# A nanobody against a bacterial DUF5615 domain

A glutamate on one of the target's helices sits in the middle of this site, with the nanobody's loops gathered around it. The target is a bacterial DUF5615 domain-containing protein, and the sequence shown may be just one domain of it. All the structures here are computed, and every effect on binding is a prediction drawn from the modelled interface rather than a measurement.

Target: MARLLVDMNLSSEWITLLQAAGHQAVHWSEVGDPRAPDTDLMRWALNNGYAIFTHDLDFGTMLALSGAHGPSVLQVRCLNVLPDAIGPLVLSLLMTYAAEIDQGALVVADERRERVRILPLNRQG

Starting nanobody: QVQLVESGGGLVQAGDSLRLSCAASGRTFGIIYAGWFRQALGKEREFVAVINWPRGKTYYTDSVKGRFTISRDNAKNTVYLQMNSLKPEDTAVYYCARTDRGSGKFPTKESQYDYWGQGTQVTVSS

A model of the two together, with the target as the first chain:
Amino acid sequence: MARLLVDMNLSSEWITLLQAAGHQAVHWSEVGDPRAPDTDLMRWALNNGYAIFTHDLDFGTMLALSGAHGPSVLQVRCLNVLPDAIGPLVLSLLMTYAAEIDQGALVVADERRERVRILPLNRQG
Amino acid sequence: QVQLVESGGGLVQAGDSLRLSCAASGRTFGIIYAGWFRQALGKEREFVAVINWPRGKTYYTDSVKGRFTISRDNAKNTVYLQMNSLKPEDTAVYYCARTDRGSGKFPTKESQYDYWGQGTQVTVSS
Repeated sequence: MARLLVDMNLSSEWITLLQAAGHQAVHWSEVGDPRAPDTDLMRWALNNGYAIFTHDLDFGTMLALSGAHGPSVLQVRCLNVLPDAIGPLVLSLLMTYAAEIDQGALVVADERRERVRILPLNRQG
Repeated sequence: QVQLVESGGGLVQAGDSLRLSCAASGRTFGIIYAGWFRQALGKEREFVAVINWPRGKTYYTDSVKGRFTISRDNAKNTVYLQMNSLKPEDTAVYYCARTDRGSGKFPTKESQYDYWGQGTQVTVSS
């Protein structure tokens, strides 16, 4: 079971699918200002124990630049990001990488492959 | 646990106003929605109004739109229902309800709410 903050760039229809599969989910429009900067989403997610579900590249960049240990980010890079199109992919990722997401990870995926990077991203070595 | 307690019900005449209050006690959680339902004698409980707690956005069933106003007070952890221009058909037991679950849109069904009050009677005589 994951706790997902769904970004403004993804449909609120995701909430129904995610909760039917046993996850907690909230759309950003339900808890914050739709025009808020991404840093507000990251702060809210971290403070409330949520991972961010997004189509946006910016969250991964912010994690890399900041060296933060959270929030976890699930980033999909599919052309069609509606639940009907990639619902099974997203549910499979959440099942497969539950432990990593719980502890702090950036999961980037499309329909062909995924990469999982443990936070913090900005490590030396 | 969270306990919800309604107050402000009573007997009034058609055209009168009432304000219901619903205070939460105990541990409060990240509430996303708070709402009011009502149940007239012999009928199923029906949706009346809901407020999105973080954003303050509201939604009403058609029969009360323009007459009822839902609001909340963060500091008092309380939800209100201001009922104006009351009609005999508004007679019912009024229940407040809350949920910390998202729904993507306004939750208008009982099953979407986790915490319920015991109810307060509102009777509107003609």

Numbering is sequential along each chain and follows no antibody scheme. The glutamate is the target's E30. At the start it hydrogen-bonds with binder residues Y33 in CDR1, N52 in CDR2, and S103 and G104 in CDR3. CDR2 also reaches the target's V31 and G32, while CDR3 extends to its Q19. Each design makes replacements in the parent, meaning the best binder so far, and is compared with it.

## CDR3 and CDR2 on either side of E30

We begin with G104L in CDR3, where the glycine backbone hydrogen-bonds to the target's E30. The predicted binding outlook is strongly negative. The model cannot place the variant with any confidence. Glycine fits tight spaces and adopts backbone angles that other residues resist, and this position probably needs one or both properties.

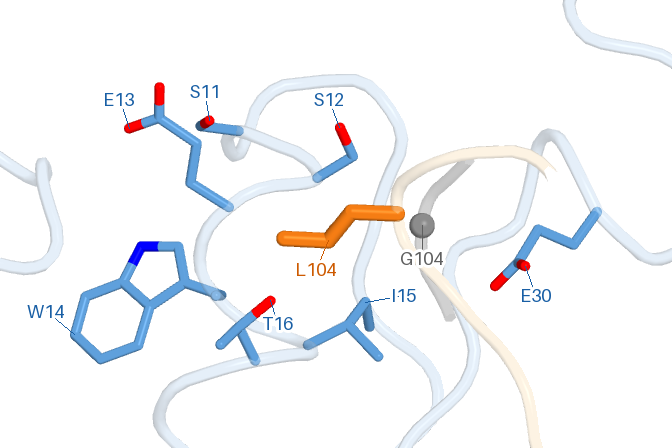
G104L on the parent's pose near target S12, I15 and E30, with the old side chain in gray, the new one in orange and target residues in blue. Only one of the repeated predictions is pictured each time, with dashes for its possible hydrogen bonds; the description keeps to bonds found in a majority of the models.

The next design is P54Y+R101T+G102S. In the parent, P54 of CDR2 rests against the target's V31, while in CDR3 R101 grazes the target's Q19 and the G102 backbone hydrogen-bonds to it. The computed outcome is a steep decline in binding. No reliable pose emerges, and the loss cannot be assigned to any one replacement.

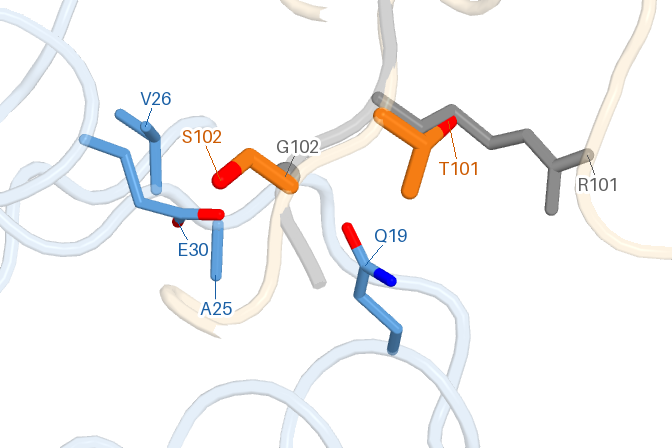
G102S and R101T on the parent's pose, near target Q19, A25, V26 and E30.

N52G+P54W+R55N remodels CDR2. N52 hydrogen-bonds to the target backbone at E30, P54 touches V31, and R55 lies against the target's G32 and bonds to its backbone. This variant is predicted to associate more readily, and it becomes the parent.

G52 makes no lasting contact, but W54 spans the target's V31 and W44. N55 leans on V31 and hydrogen-bonds to the target backbone at S29 and E30, and the binder's I32 now reaches W44 too. Fuller cover of a hydrophobic patch, with a neutral amide bonding at its edge, plausibly explains the gain, though the credit belongs to the set.

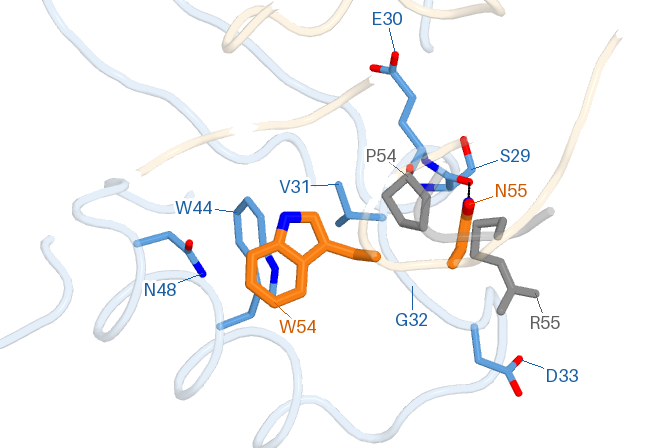
R55N and P54W with target S29, E30, V31, G32, W44 and N48.

## The target's strand and the contacts from CDR1

In I32L+G102F+G104D, the CDR1 isoleucine being replaced sits against the target's V26, V31 and W44. The G102 backbone bonds to the target's Q19 and to its strand backbone at A25, and G104 bonds to E30. The outlook for binding is computed to be far poorer. No dependable pose is found. Both glycines gain side chains and an acid is introduced beside E30, so we learn little about leucine at 32.

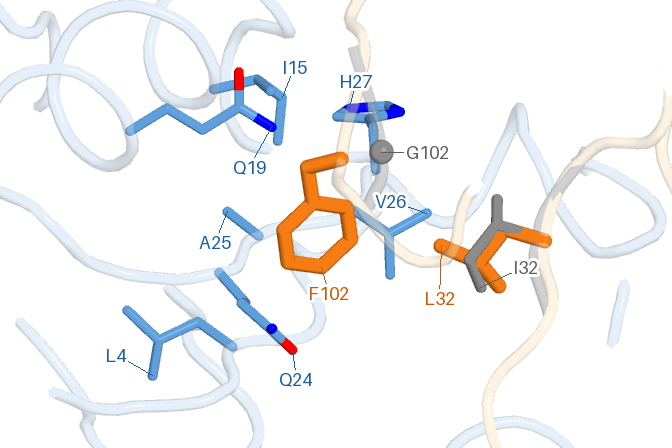
G102F and I32L on the parent's pose, near target Q19, A25, V26 and H27.

G102R alters only the glycine whose backbone meets the target's Q19 and A25. The predicted result is a large drop in binding. The model again fails to settle on a complex. Backbone-to-backbone bonding brings the chains very close, and there is probably no room for an arginine in that arrangement.

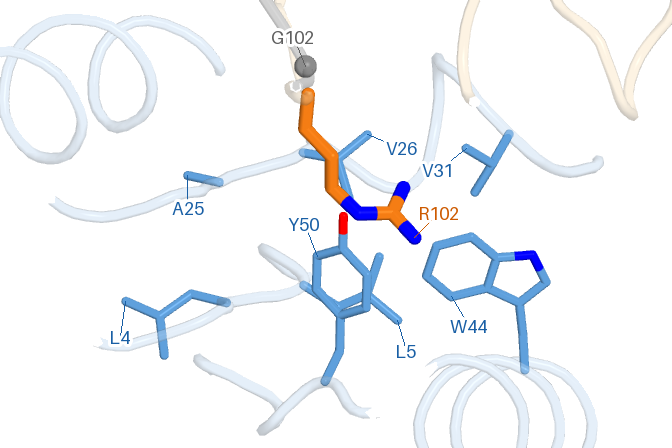
G102R on the parent's pose, near target A25, V26, V31, W44 and Y50.

Y33K replaces the CDR1 tyrosine that both lies against the target's E30 and hydrogen-bonds to it. The variant is expected to associate much less readily than the parent. Its placement is uncertain, even though lysine could in principle form a salt bridge with glutamate. I suspect the rigid ring supplies packing and holds the hydroxyl in position, which a flexible charged chain cannot match.

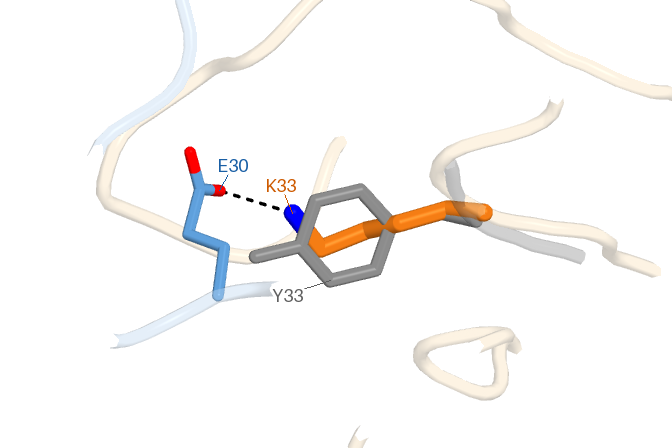
Y33K beside target E30.

## The CDR3 segment along E30

S103F changes the residue between the two glycines, whose backbone hydrogen-bonds to the target's E30. Here the predicted outlook is strongly positive, and this design is the new parent. F103 keeps that backbone bond and adds no steady contact, so the contacts do not explain the gain. The ring may steady the loop or partly shelter the bond from water, but that is conjecture.

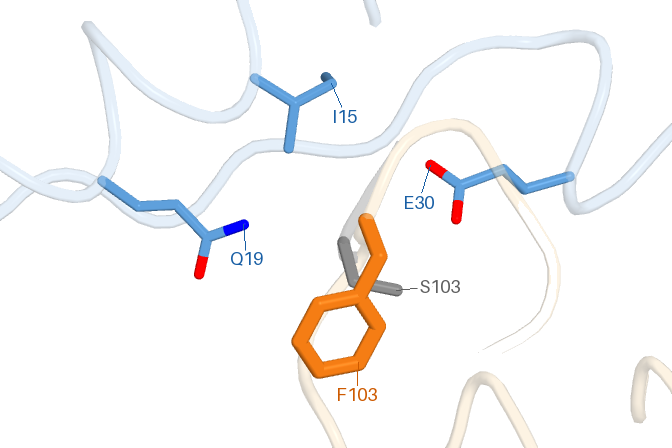
S103F with target I15, Q19 and E30.

R101K+G102K+G104T follows. R101 only brushes the target's Q19, while the backbones of G102 and G104 bond to Q19 and E30 respectively. The modelled outcome is a sharp decline in binding. There is no trustworthy pose to inspect. Each glycine has already proved sensitive on its own, so their loss could account for this without involving R101K.

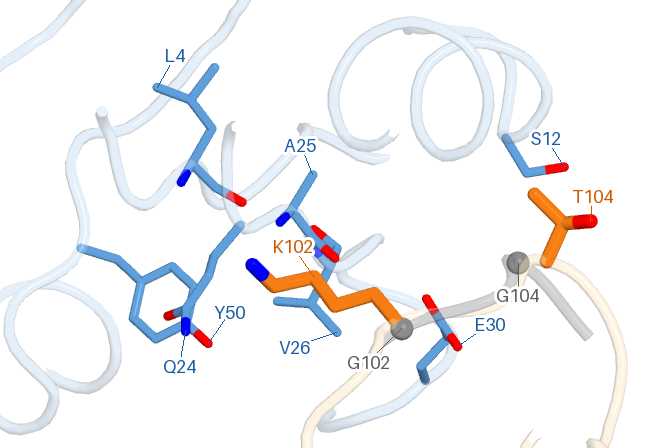
G102K and G104T on the parent's pose, near target S12, A25, V26 and E30.

G102Y+G104N+K105G replaces the same glycines, with their bonds to the target's Q19 and E30, along with a lysine that makes only glancing contact with E30. This variant is predicted to associate far less readily than the parent.

The binder shifts on the target. Y102 lies against V26, V31 and W44 and hydrogen-bonds to E30, while N104 and G105 hold no steady contact. W54 leaves the target's W44 for its G32 and D33, and the binder's I32 and Y33 lose their packing against V26 and E30 respectively. The tyrosine looks well engaged, but it seems to take its place at the expense of the existing interface.

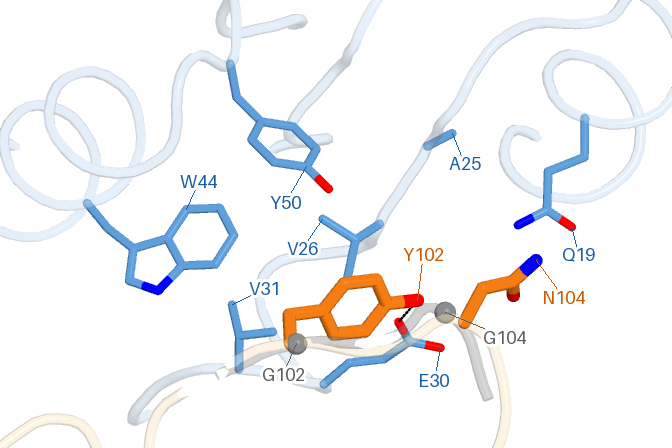
G102Y and G104N, with the parent laid onto the variant's pose, near target V26, E30, V31 and W44.

## The CDR1 and CDR3 loops

F29S changes a binder residue in CDR1 that has no persistent contact with the target. The computed binding outlook is positive, and the replacement is carried forward. The serine makes no steady contact either, so the interface offers no direct explanation. An effect on the shape of CDR1, which carries I32 and Y33, is one possibility.

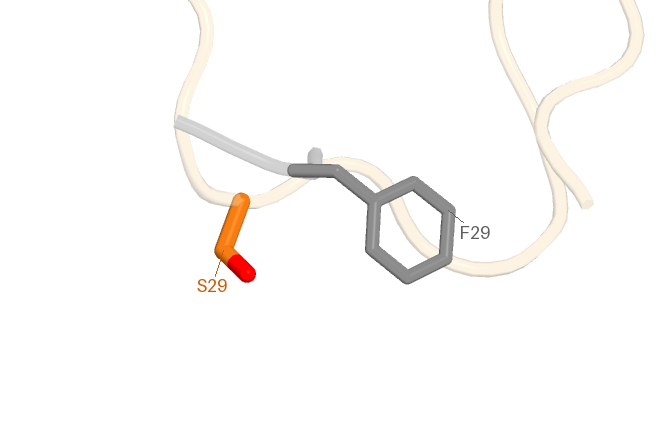
F29S, with no target residue close enough to be drawn.

Next is I32P+F103H+G104K. I32 now rests on the target's V26 and V31, and the backbones of F103 and G104 bond to E30. The predicted outcome for binding is a severe decline. The model gives no convincing placement. Losing G104 could be enough, so the effects of the proline and histidine remain unresolved.

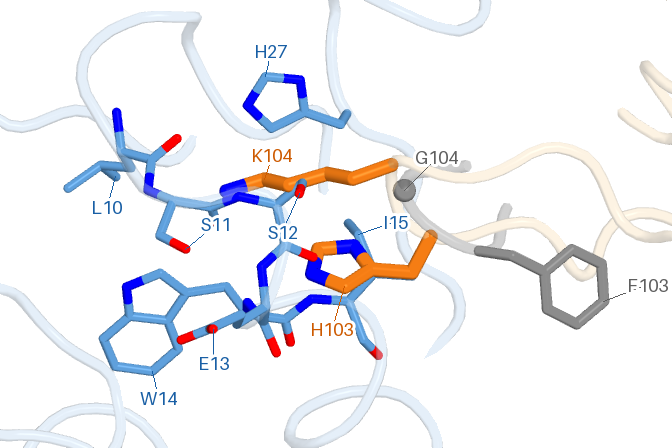
F103H and G104K on the parent's pose, near target S12, E13, I15 and H27.

F103R on its own swaps the ring for a long cation, at a position that bonds to the target's E30 through its backbone. The variant is expected to associate less readily than the parent. The backbone bond survives, and no salt bridge appears. Serine, phenylalanine and arginine all make this same bond, so the preference for phenylalanine presumably reflects some subtler benefit of a nonpolar ring.

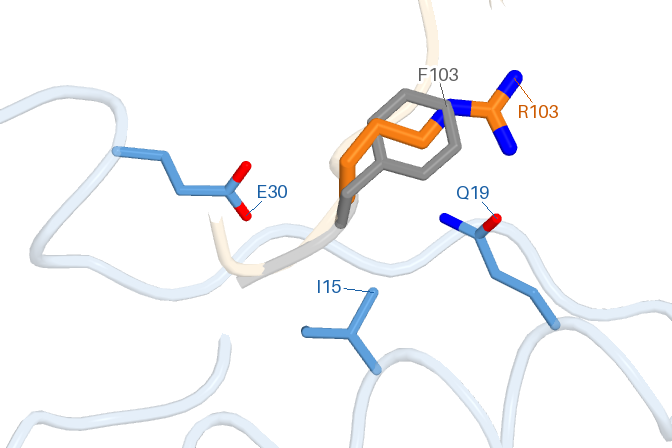
F103R with target I15, Q19 and E30.

G104H puts an imidazole on the glycine whose backbone bonds to the target's E30. The modelled outlook is very unfavorable. No pose can be assigned with confidence. A polar ring failing as leucine did suggests that the difficulty lies in having a bulky side chain here, whatever its chemistry.

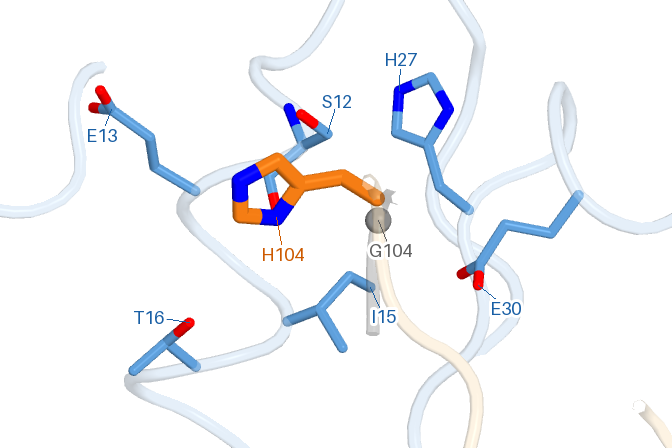
G104H on the parent's pose, near target S12, I15, H27 and E30.

## The hydrophobic patch and its surroundings

N55D changes the CDR2 asparagine that hydrogen-bonds to the target backbone at S29 and E30 and lies against V31 and G32. The computed outcome is a decline in binding. D55 loses those bonds and only skims the target's S29, E30 and V31. Aspartate has nearly the same shape but cannot donate a side-chain hydrogen bond to a backbone carbonyl, and its charge is probably unwelcome near E30.

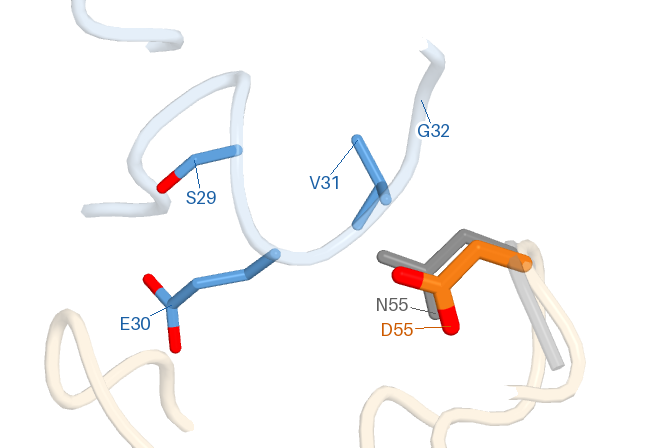
N55D with target S29, E30, V31 and G32.

I32V trims a methyl group from the CDR1 residue that touches the target's V26 and V31. The variant is predicted to associate less readily than the parent. V32 retains V26 but loses V31, which suggests that isoleucine's extra reach is needed to bridge the two.

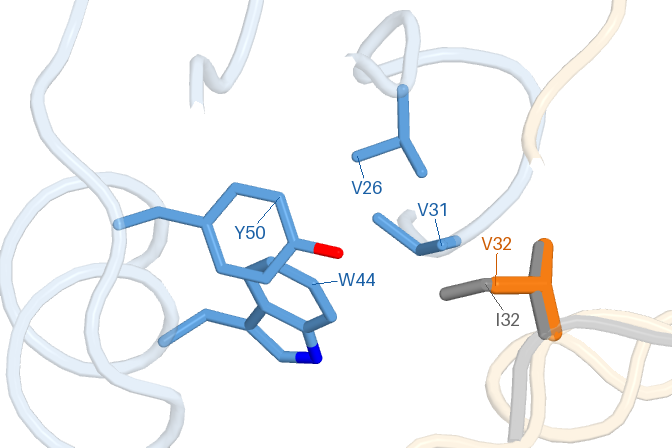
I32V with target V26, V31, W44 and Y50.

S29P+W54P+F103Y touches every CDR. The binder's S29 has no steady contact, W54 covers the target's V31, W44 and N48, and the F103 backbone bonds to E30. The predicted outlook is far worse than the parent's. P29 stays out of contact and Y103 keeps the backbone bond, but P54 reaches only V31. Uncovering W44 and N48 is the visible loss and a likely contributor, although the other replacements may share the cost.

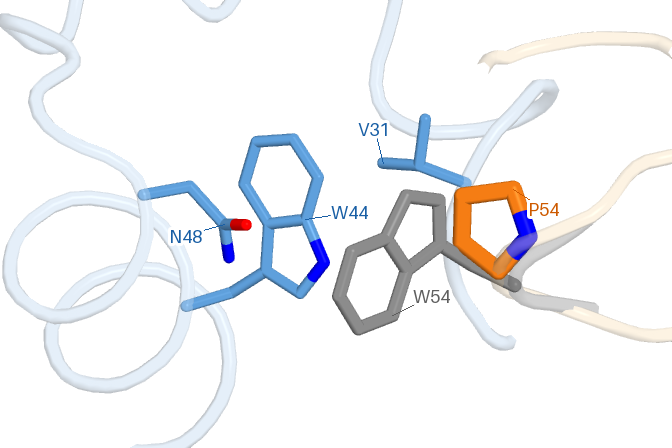
W54P with target V31, W44 and N48.

G104L now comes up in the current parent, where the glycine backbone still bonds to the target's E30. The computed outcome is again a large decline in binding. As before, the model finds no secure pose, so the gains elsewhere do not appear to relax the constraint at 104.

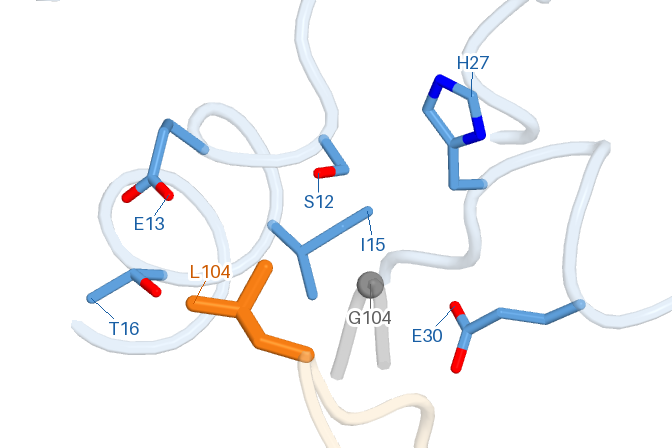
G104L near target S12, I15, H27 and E30.

## The whole interface

The best design carries F29S+N52G+P54W+R55N+S103F. It is predicted to bind far better than the starting nanobody, and its interface is modelled with confidence.

Final nanobody: QVQLVESGGGLVQAGDSLRLSCAASGRTSGIIYAGWFRQALGKEREFVAVIGWWNGKTYYTDSVKGRFTISRDNAKNTVYLQMNSLKPEDTAVYYCARTDRGFGKFPTKESQYDYWGQGTQVTVSS

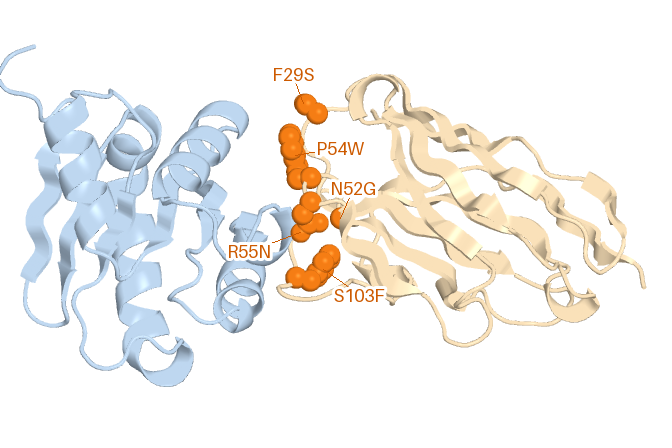
The whole final complex, with the target in pale blue, the binder in pale orange and the side chains that differ from the start as orange spheres.

The predictions favor a binder that holds the target's E30 with neutral groups: a tyrosine at 33 and the CDR3 backbone at 103 and 104. Glycine is preferred at both 102 and 104, probably because it lets the loop lie close against the target's Q19, A25 and E30. Between them phenylalanine does best, and in CDR1 serine is favored over phenylalanine at 29, though contacts explain neither preference.

For the target's hydrophobic patch, the predictions favor isoleucine at binder position 32 to bridge V26 and V31, and tryptophan at 54 to cover V31, W44 and N48. The tryptophan arrived together with G52 and N55 and was never tested alone. At 55, they favor an amide that can donate hydrogen bonds to the target backbone at S29 and E30.

The changes to avoid, by the same predictions, are side chains at 102 or 104, a shorter residue at 32, an acid at 55, and a positive charge at 33 or 103, however inviting the nearby glutamate looks.